# Shaping a minibinder against a DUF2442 protein

The starting design is a 64-residue minibinder that lies along an exposed strand of its target, a DUF2442 domain-containing protein from Campylobacterales.

Target sequence: MINLIKIEPQNNYTLKLYFSDNSSGILDFTYMVKTQSSLTKPLESLDYFQACFIDFGALCWKNGLELSAESLYRKCKENGTFHINQASA

Starting design: QRRRDYRATVEELGDGQEYVVIYDRNGNPLSMFPVDDARHLTPRKREHLARASPRARERVAALL

Predicted complex (target, then binder):
């Protein structure tokens, strides 16, 4: 079972994500934020976007958007930013 | 009122994913999560889905 354990905002709509297996990855959320949907409209504000938090191991925003650690983990692997922190000694 | 159960829809956003969106009794978005995450919901999101109409709950369950 994978949980999100730490979030580090990067530039723009990009977050570095740390997972419970000591891995990490970087995701760009620009496409999600720029959907032209009223559902994601608040996240266009960078300070709102960066005010994300972890709840029960998931990435959450105040507007009720929630992304599971498993979905985030998979996306990190797909975009090539995934690595296991201790493995690179 | 009693007929103001939470409502759920499925919407595709610009990132190419389908999202379940649960609206409160006033029609404001309350919960949003990818369809693929329906098995990994936080307790709060699970509660919001449980308050959606039976038809809405059945549609979400069918996507799993």
């Amino acid at each position: 079972m994978i949980n999100l354990i730490k979030i580090e905002p990067q530039n723009n709509y990009t977050l570095k994500l740390y997972f419970s297996d000591n891995s990490s990855g970087i995701l760009d959320f620009t496409y999600m934020v720029k959907t032209q949907s009223s559902l994601t409209k608040p996240l266009e504000s960078l300070d709102y976007f960066q005010a994300c938090f972890i709840d029960f191991g998931a990435l959450c925003w105040k507007n009720g958007l929630e992304l599971s650690a498993e979905s985030l983990y998979r996306k990190c692997k797909e975009n090539g930013t995934f690595h296991i922190n201790q493995a690179s000694a | 009122q009693r007929r103001r159960d939470y409502r759920a829809t499925v919407e595709e956003l610009g990132d190419g994913q389908e999202y379940v969106v649960i609206y409160d009794r006033n029609g404001n978005p309350l919960s949003m999560f990818p369809v693929d995450d329906a098995r990994h919901l936080t307790p709060r999101k699970r509660e919001h889905l449980a308050r959606a109409s039976p038809r809405a709950r059945e549609r979400v369950a069918a996507l799993l």

The binder's third strand pairs with the target through backbone hydrogen bonds from binder Met32 to target Gly64 and Glu66. Around this pairing, the binder's strands cover target Leu39, Leu65 and Leu67. The following binder loop hydrogen-bonds to target Ser68, Glu70 and Ser71, and the first helix begins beside target Phe56 and Glu66.

Every gain, loss or neutral effect described here is a computational estimate, as is every structure; nothing is measured. Each design is made from, and compared with, the best so far, called the template. Changes always refer to the binder.

## 1. M32K

Binder Met32, in the third strand, rests its side chain against target Leu39, Asn63 and Leu65. Changing it to lysine is predicted to impair binding greatly. The design cannot be placed reliably on the target, plausibly because a charge is costly to bury beside leucines.

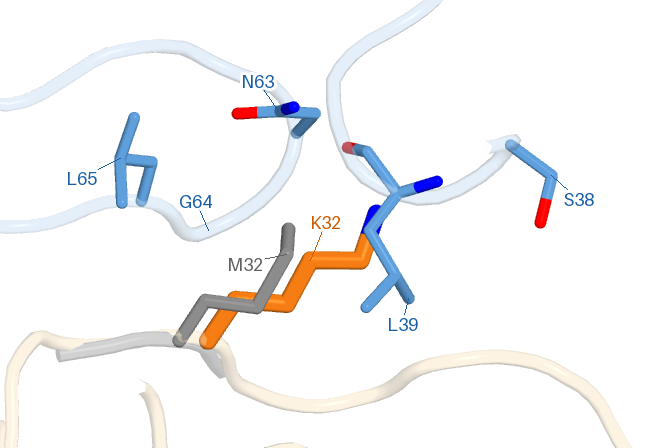
M32K laid onto the earlier design's pose near target Leu39, Asn63 and Leu65, with the old side chain gray, the new one orange and target residues blue. The close-ups each come from a single predicted structure, whose polar contacts are dashed; the text follows the consensus of the predictions, so the two can differ.

## 2. F33K

Next along the binder strand, Phe33 only grazes target Glu66. Lysine here is predicted to impair binding, and no dependable bound arrangement emerges. So little direct contact is at stake that the ring may instead matter for supporting the binder's own fold.

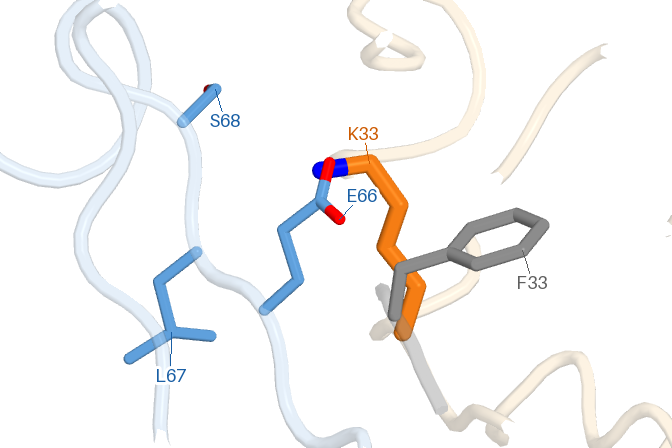
F33K with target Glu66, Leu67 and Ser68.

## 3. K45A

Lys45, in the binder's first helix, lies against target Glu66 and forms a salt bridge with it. Cutting it back to alanine is predicted to improve binding greatly, and this design becomes the template.

Ala45 hardly reaches target Glu66, while binder Gly14 gains a backbone hydrogen bond to target Thr35. A salt bridge does not always repay the cost of stripping water from its charges, and a small side chain may also let the partners settle together more easily.

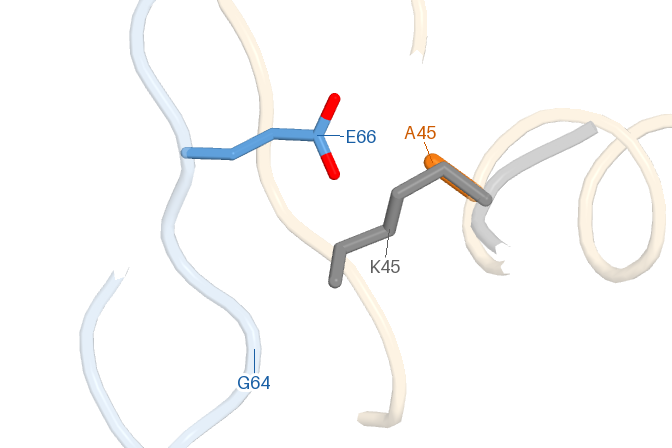
K45A beside target Gly64 and Glu66.

## 4. D36E

Binder loop residue Asp36, just within reach of target Arg74, is lengthened to glutamate. Predicted binding stays about the same, and the template is kept. Glu36 meets target Ser71 and forms salt bridges with target Arg74 and Lys75, but restraining a longer side chain may offset that attraction.

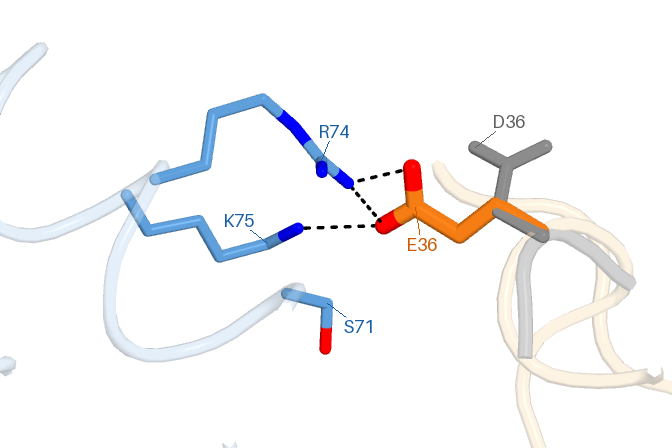
D36E with target Ser71, Arg74 and Lys75.

## 5. L13S, G14A and D15I

Where the binder's first strand runs into a loop, Leu13 contacts target Thr35, Gly14 makes a backbone hydrogen bond to it, and Asp15 leans on target Tyr31 and Met32. Together, the changes are predicted to impair binding.

Ser13 shifts to target Gln36, Ala14 loses the hydrogen bond, and Ile15 keeps only target Tyr31. Binder Tyr19 and Tyr23 also release target Leu67 and Leu39, respectively, suggesting a wider loosening that cannot be assigned to one change.

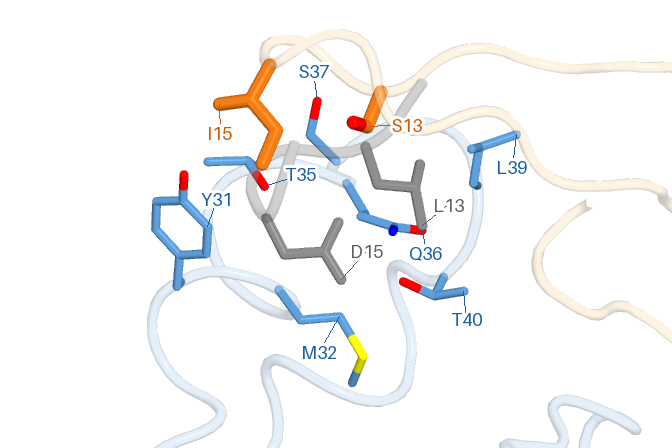
L13S and D15I near target Tyr31, Met32, Thr35 and Gln36.

## 6. F33A

Alanine replaces binder Phe33, removing the ring from a residue that merely skims target Glu66. This is predicted to impair binding severely, and the binder's placement becomes uncertain. Lost internal packing could unsettle the strand that pairs with the target.

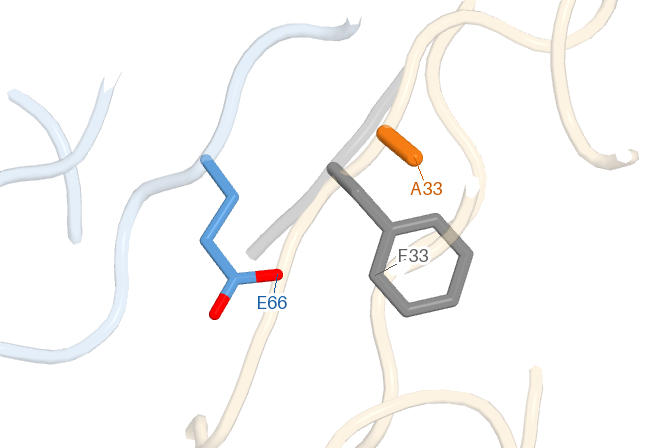
F33A beside target Glu66.

## 7. V21I

Val21, in the binder's second strand, sits against target Leu39. Isoleucine is predicted to leave binding essentially unchanged, so the template stands. The new residue meets the same leucine, and either branched hydrophobic side chain seems adequate to cover it.

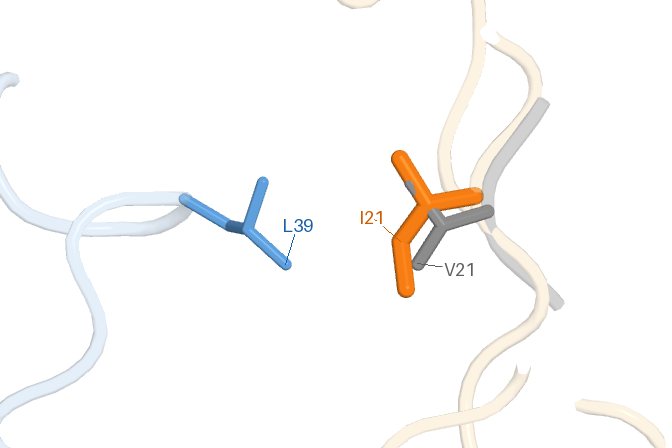
V21I beside target Leu39.

## 8. Y23K, F33Y and D36E

Binder Tyr23, in the second strand, contacts target Leu39, while binder Phe33 and Asp36 brush target Glu66 and Arg74, respectively. The combination has little predicted effect on binding and is not carried forward.

Lys23 scarcely reaches target Leu39, Tyr33 stays peripheral, and Glu36 bridges to target Arg74 and Lys75. Binder Gly14, Tyr19 and Pro29 lose contacts, so gains and losses may cancel. The tolerance of tyrosine fits a need for an aromatic ring at position 33.

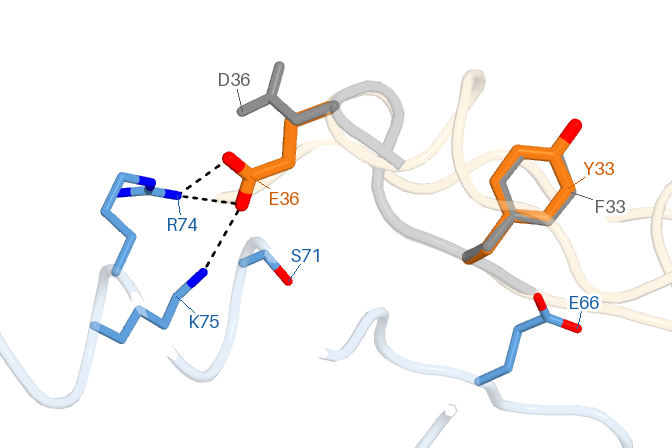
D36E and F33Y with target Glu66, Ser71, Arg74 and Lys75.

## 9. A45Y

Binder Ala45, in marginal contact with target Glu66, becomes tyrosine. The change is predicted to impair binding sharply. Tyr45 adds no firm contact, binder Thr42 loses its packing and backbone hydrogen bond with target Glu66, and binder Gly14 loses its bond to target Thr35. The bulky ring probably displaces the neighboring loop.

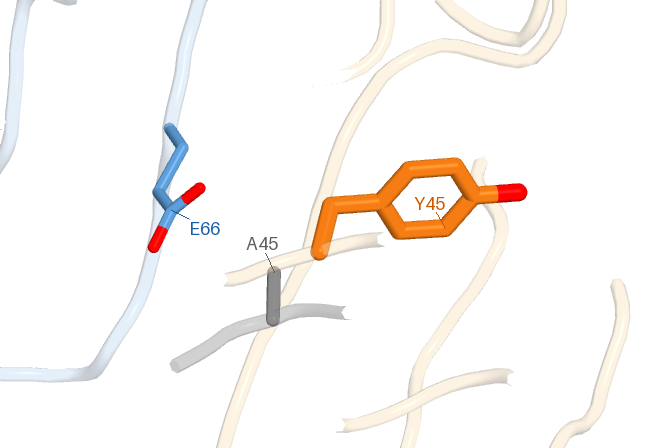
A45Y beside target Glu66.

## 10. D15L, D37Q and L41Y

All three changes fall in binder loops. Asp15 contacts target Tyr31 and Met32, Asp37 hydrogen-bonds to target Ser68 and Ser71, and Leu41 grazes target Glu66. This design is predicted to impair binding greatly.

Gln37 keeps the hydrogen bonds and adds contact with target Leu67, Leu15 retains only target Tyr31, and Tyr41 remains marginal. Contacts around target Thr35 rearrange. This mixed picture neither explains so large a loss nor singles out a cause.

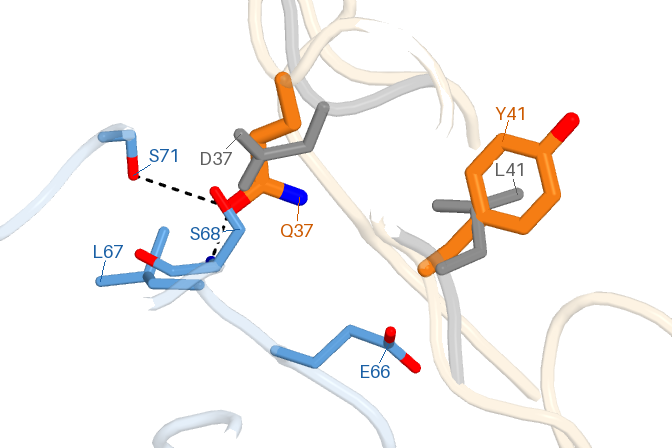
D37Q and L41Y with target Glu66, Leu67, Ser68 and Ser71.

## 11. E11L, Q17V and L41Q

Glu11, in the binder's first strand, lies against target Leu39. Binder Gln17, in the second strand, and Leu41 have only glancing contact with target Lys75 and Glu66, respectively. Changing all three is predicted to impair binding severely.

Leu11 leaves target Leu39 and only brushes target Thr35, while Val17 and Gln41 gain nothing. Binder Gly14, Asp15 and Met32 also lose contacts. The sheet may sit less snugly, though the responsible change is unknown.

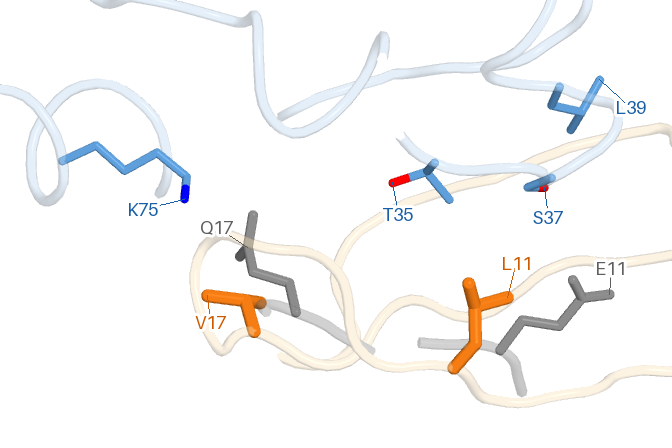
E11L and Q17V with target Thr35, Ser37, Leu39 and Lys75.

## 12. V21I, M32Q and A52L

Binder Val21 and Met32 both cover target Leu39, with the methionine also meeting target Asn63 and Leu65. Ala52, in a binder loop, has no lasting target contact. The combination is predicted to improve binding and becomes the template.

Gln32 preserves the strand pairing and the leucine contacts, and adds hydrogen bonds to target Ser37 and the backbone of target Leu39. Ile21 now only skims target Ser37 and Ser38, and Leu52 stays off the interface. Binder Asp15 trades its contact with target Met32 for a salt bridge to target Lys75, and binder Tyr23 leaves target Leu39.

Glutamine is an appealing explanation, since its neutral amide can satisfy polar groups without burying a charge as lysine would. However, no design isolates it, so the gain belongs to the set.

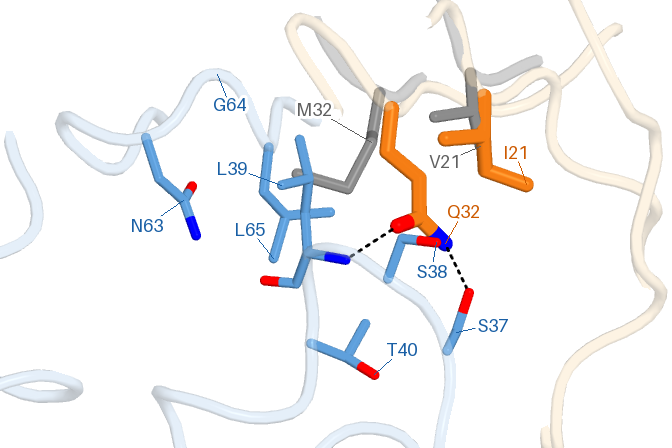
M32Q and V21I with target Ser37, Ser38, Leu39 and Leu65.

## 13. D36E

In this template, binder Asp36 already forms a salt bridge with target Arg74. Extending it to glutamate is predicted to impair binding greatly.

Glu36 keeps that bridge but adds nothing. Binder Glu11 loses a hydrogen bond to target Ser37, binder Asp15 its bridge to target Lys75, and binder Tyr19 its contact with target Leu67. The extra length may now shift the binder, so a change that is neutral in one template can be costly in another.

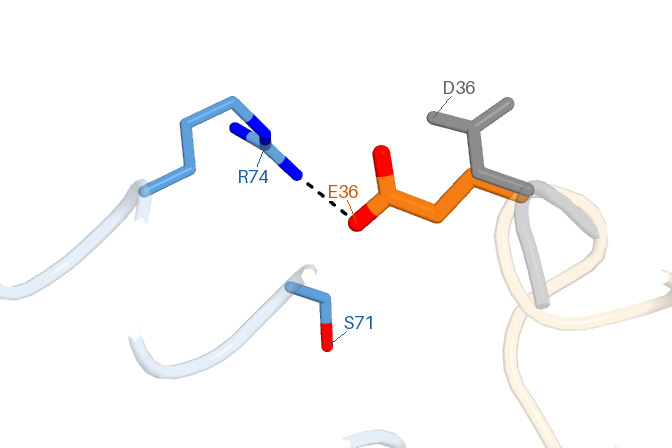
D36E with target Ser71 and Arg74.

## 14. P29A, D36E and L63A

Binder loop residue Pro29 rests on target Ser38 and Leu39, and binder Asp36 pairs with target Arg74. Leu63, in the binder's second helix, makes no persistent target contact. These changes are predicted to impair binding strongly.

Ala29 keeps only target Leu39, Glu36 retains the bridge, and Ala63 stays clear. D36E may contribute, as may weaker internal packing without the leucine, but the contacts do not settle this.

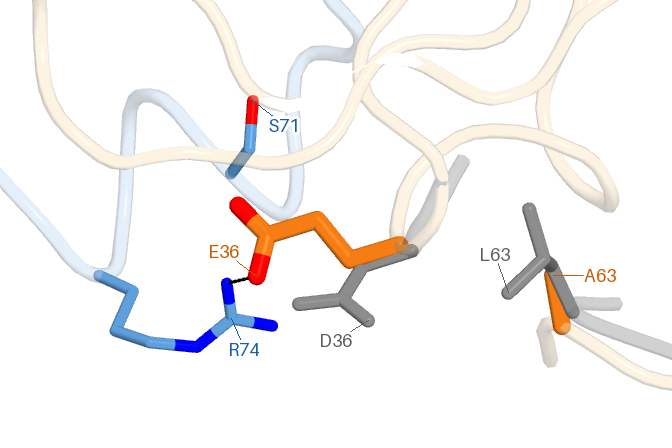
D36E and L63A, with target Ser71 and Arg74.

## 15. D37E

Binder Asp37 hydrogen-bonds to the backbone and side chain of target Ser68, and to target Ser71. Glutamate in its place is predicted to impair binding greatly. Yet Glu37 keeps those bonds and adds packing against target Ser71, so the contacts do not explain the loss. Fitting a longer chain to the same partners may strain the loop.

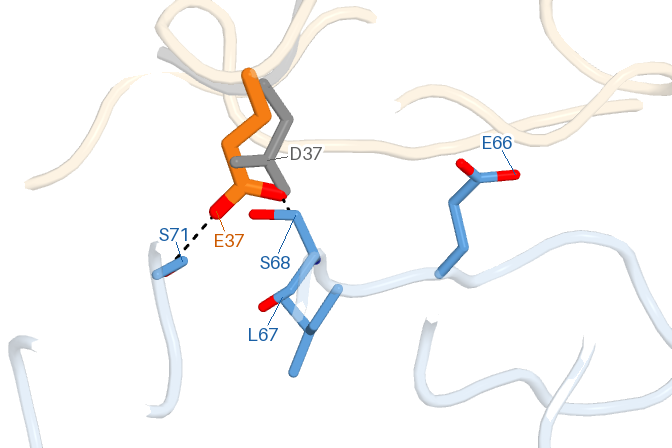
D37E with target Glu66, Leu67, Ser68 and Ser71.

## 16. P29A, D36E and R55E

Binder Pro29 contacts target Ser38 and Leu39, binder Asp36 bridges to target Arg74, and Arg55, in the binder's second helix, has no regular target partner. With all three changed, predicted binding holds roughly level, and the template is kept.

Ala29 retains only target Leu39, and Glu55 stays off the interface. Glu36 reaches target Ser71, Arg74 and Lys75, while binder Asp15 gives up its bridge to that lysine. Glu36 has this wider reach in every neutral design containing it, which may offset the cost of its length.

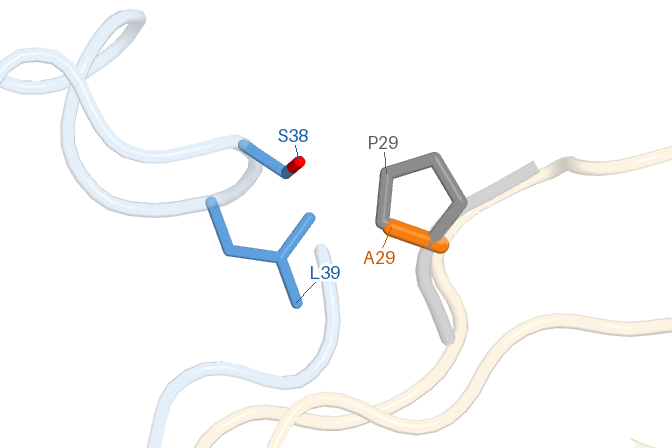
P29A beside target Ser38 and Leu39.

## 17. F33N

Binder Phe33, still at the fringe of target Glu66, becomes asparagine. The change is predicted to impair binding severely, leaving no trustworthy model of the complex. Like lysine and alanine, asparagine lacks the aromatic bulk that probably supports this strand.

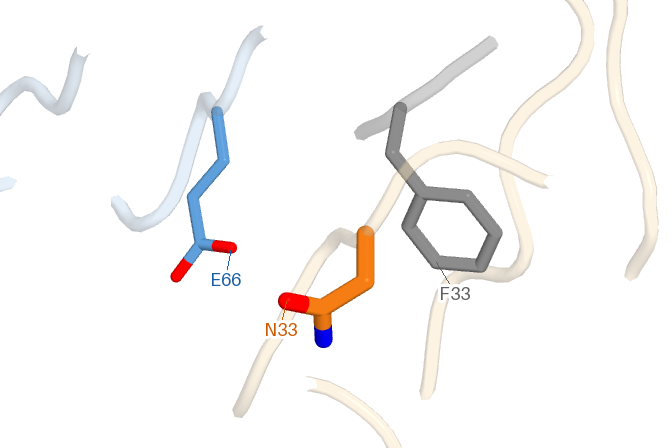
F33N beside target Glu66.

## The final design and what the target wants

Design 12 is the best overall. It carries K45A, V21I, M32Q and A52L, which together are predicted to improve binding greatly over the start.

Final sequence: QRRRDYRATVEELGDGQEYVIIYDRNGNPLSQFPVDDARHLTPRAREHLARLSPRARERVAALL

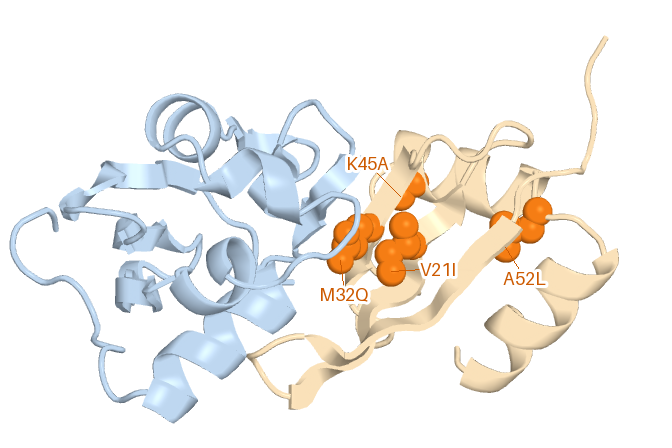
The whole final complex, with the target pale blue, the binder pale orange and side chains that differ from the start as orange spheres.

The predictions favor a binder strand that pairs with target Gly64 and Glu66 through position 32. The side chain there should be uncharged and long enough to cover target Leu39 and Leu65; glutamine, present in the best design, also hydrogen-bonds to target Ser37. Nonpolar surfaces surround this center, with binder Tyr19 and Pro34 on target Leu67, binder Pro29 on target Leu39, binder Leu13 on target Thr35, and binder Pro43 on target Phe56.

Among the polar contacts, the models favor short acids in the binder's loops: Asp37 for target Ser68 and Ser71, Asp36 for target Arg74, and Asp15 for target Lys75. Binder Glu11 and Thr42 add hydrogen bonds to target Ser37 and Glu66, respectively. Two binder positions matter despite minimal contact, with 45 favoring a small side chain and 33 an aromatic one.

The predictions argue against lysine at binder position 32, removing the ring at 33, lysine or tyrosine at 45, and a longer side chain at 37. Glutamate at 36 is neutral at best, even when it forms additional salt bridges.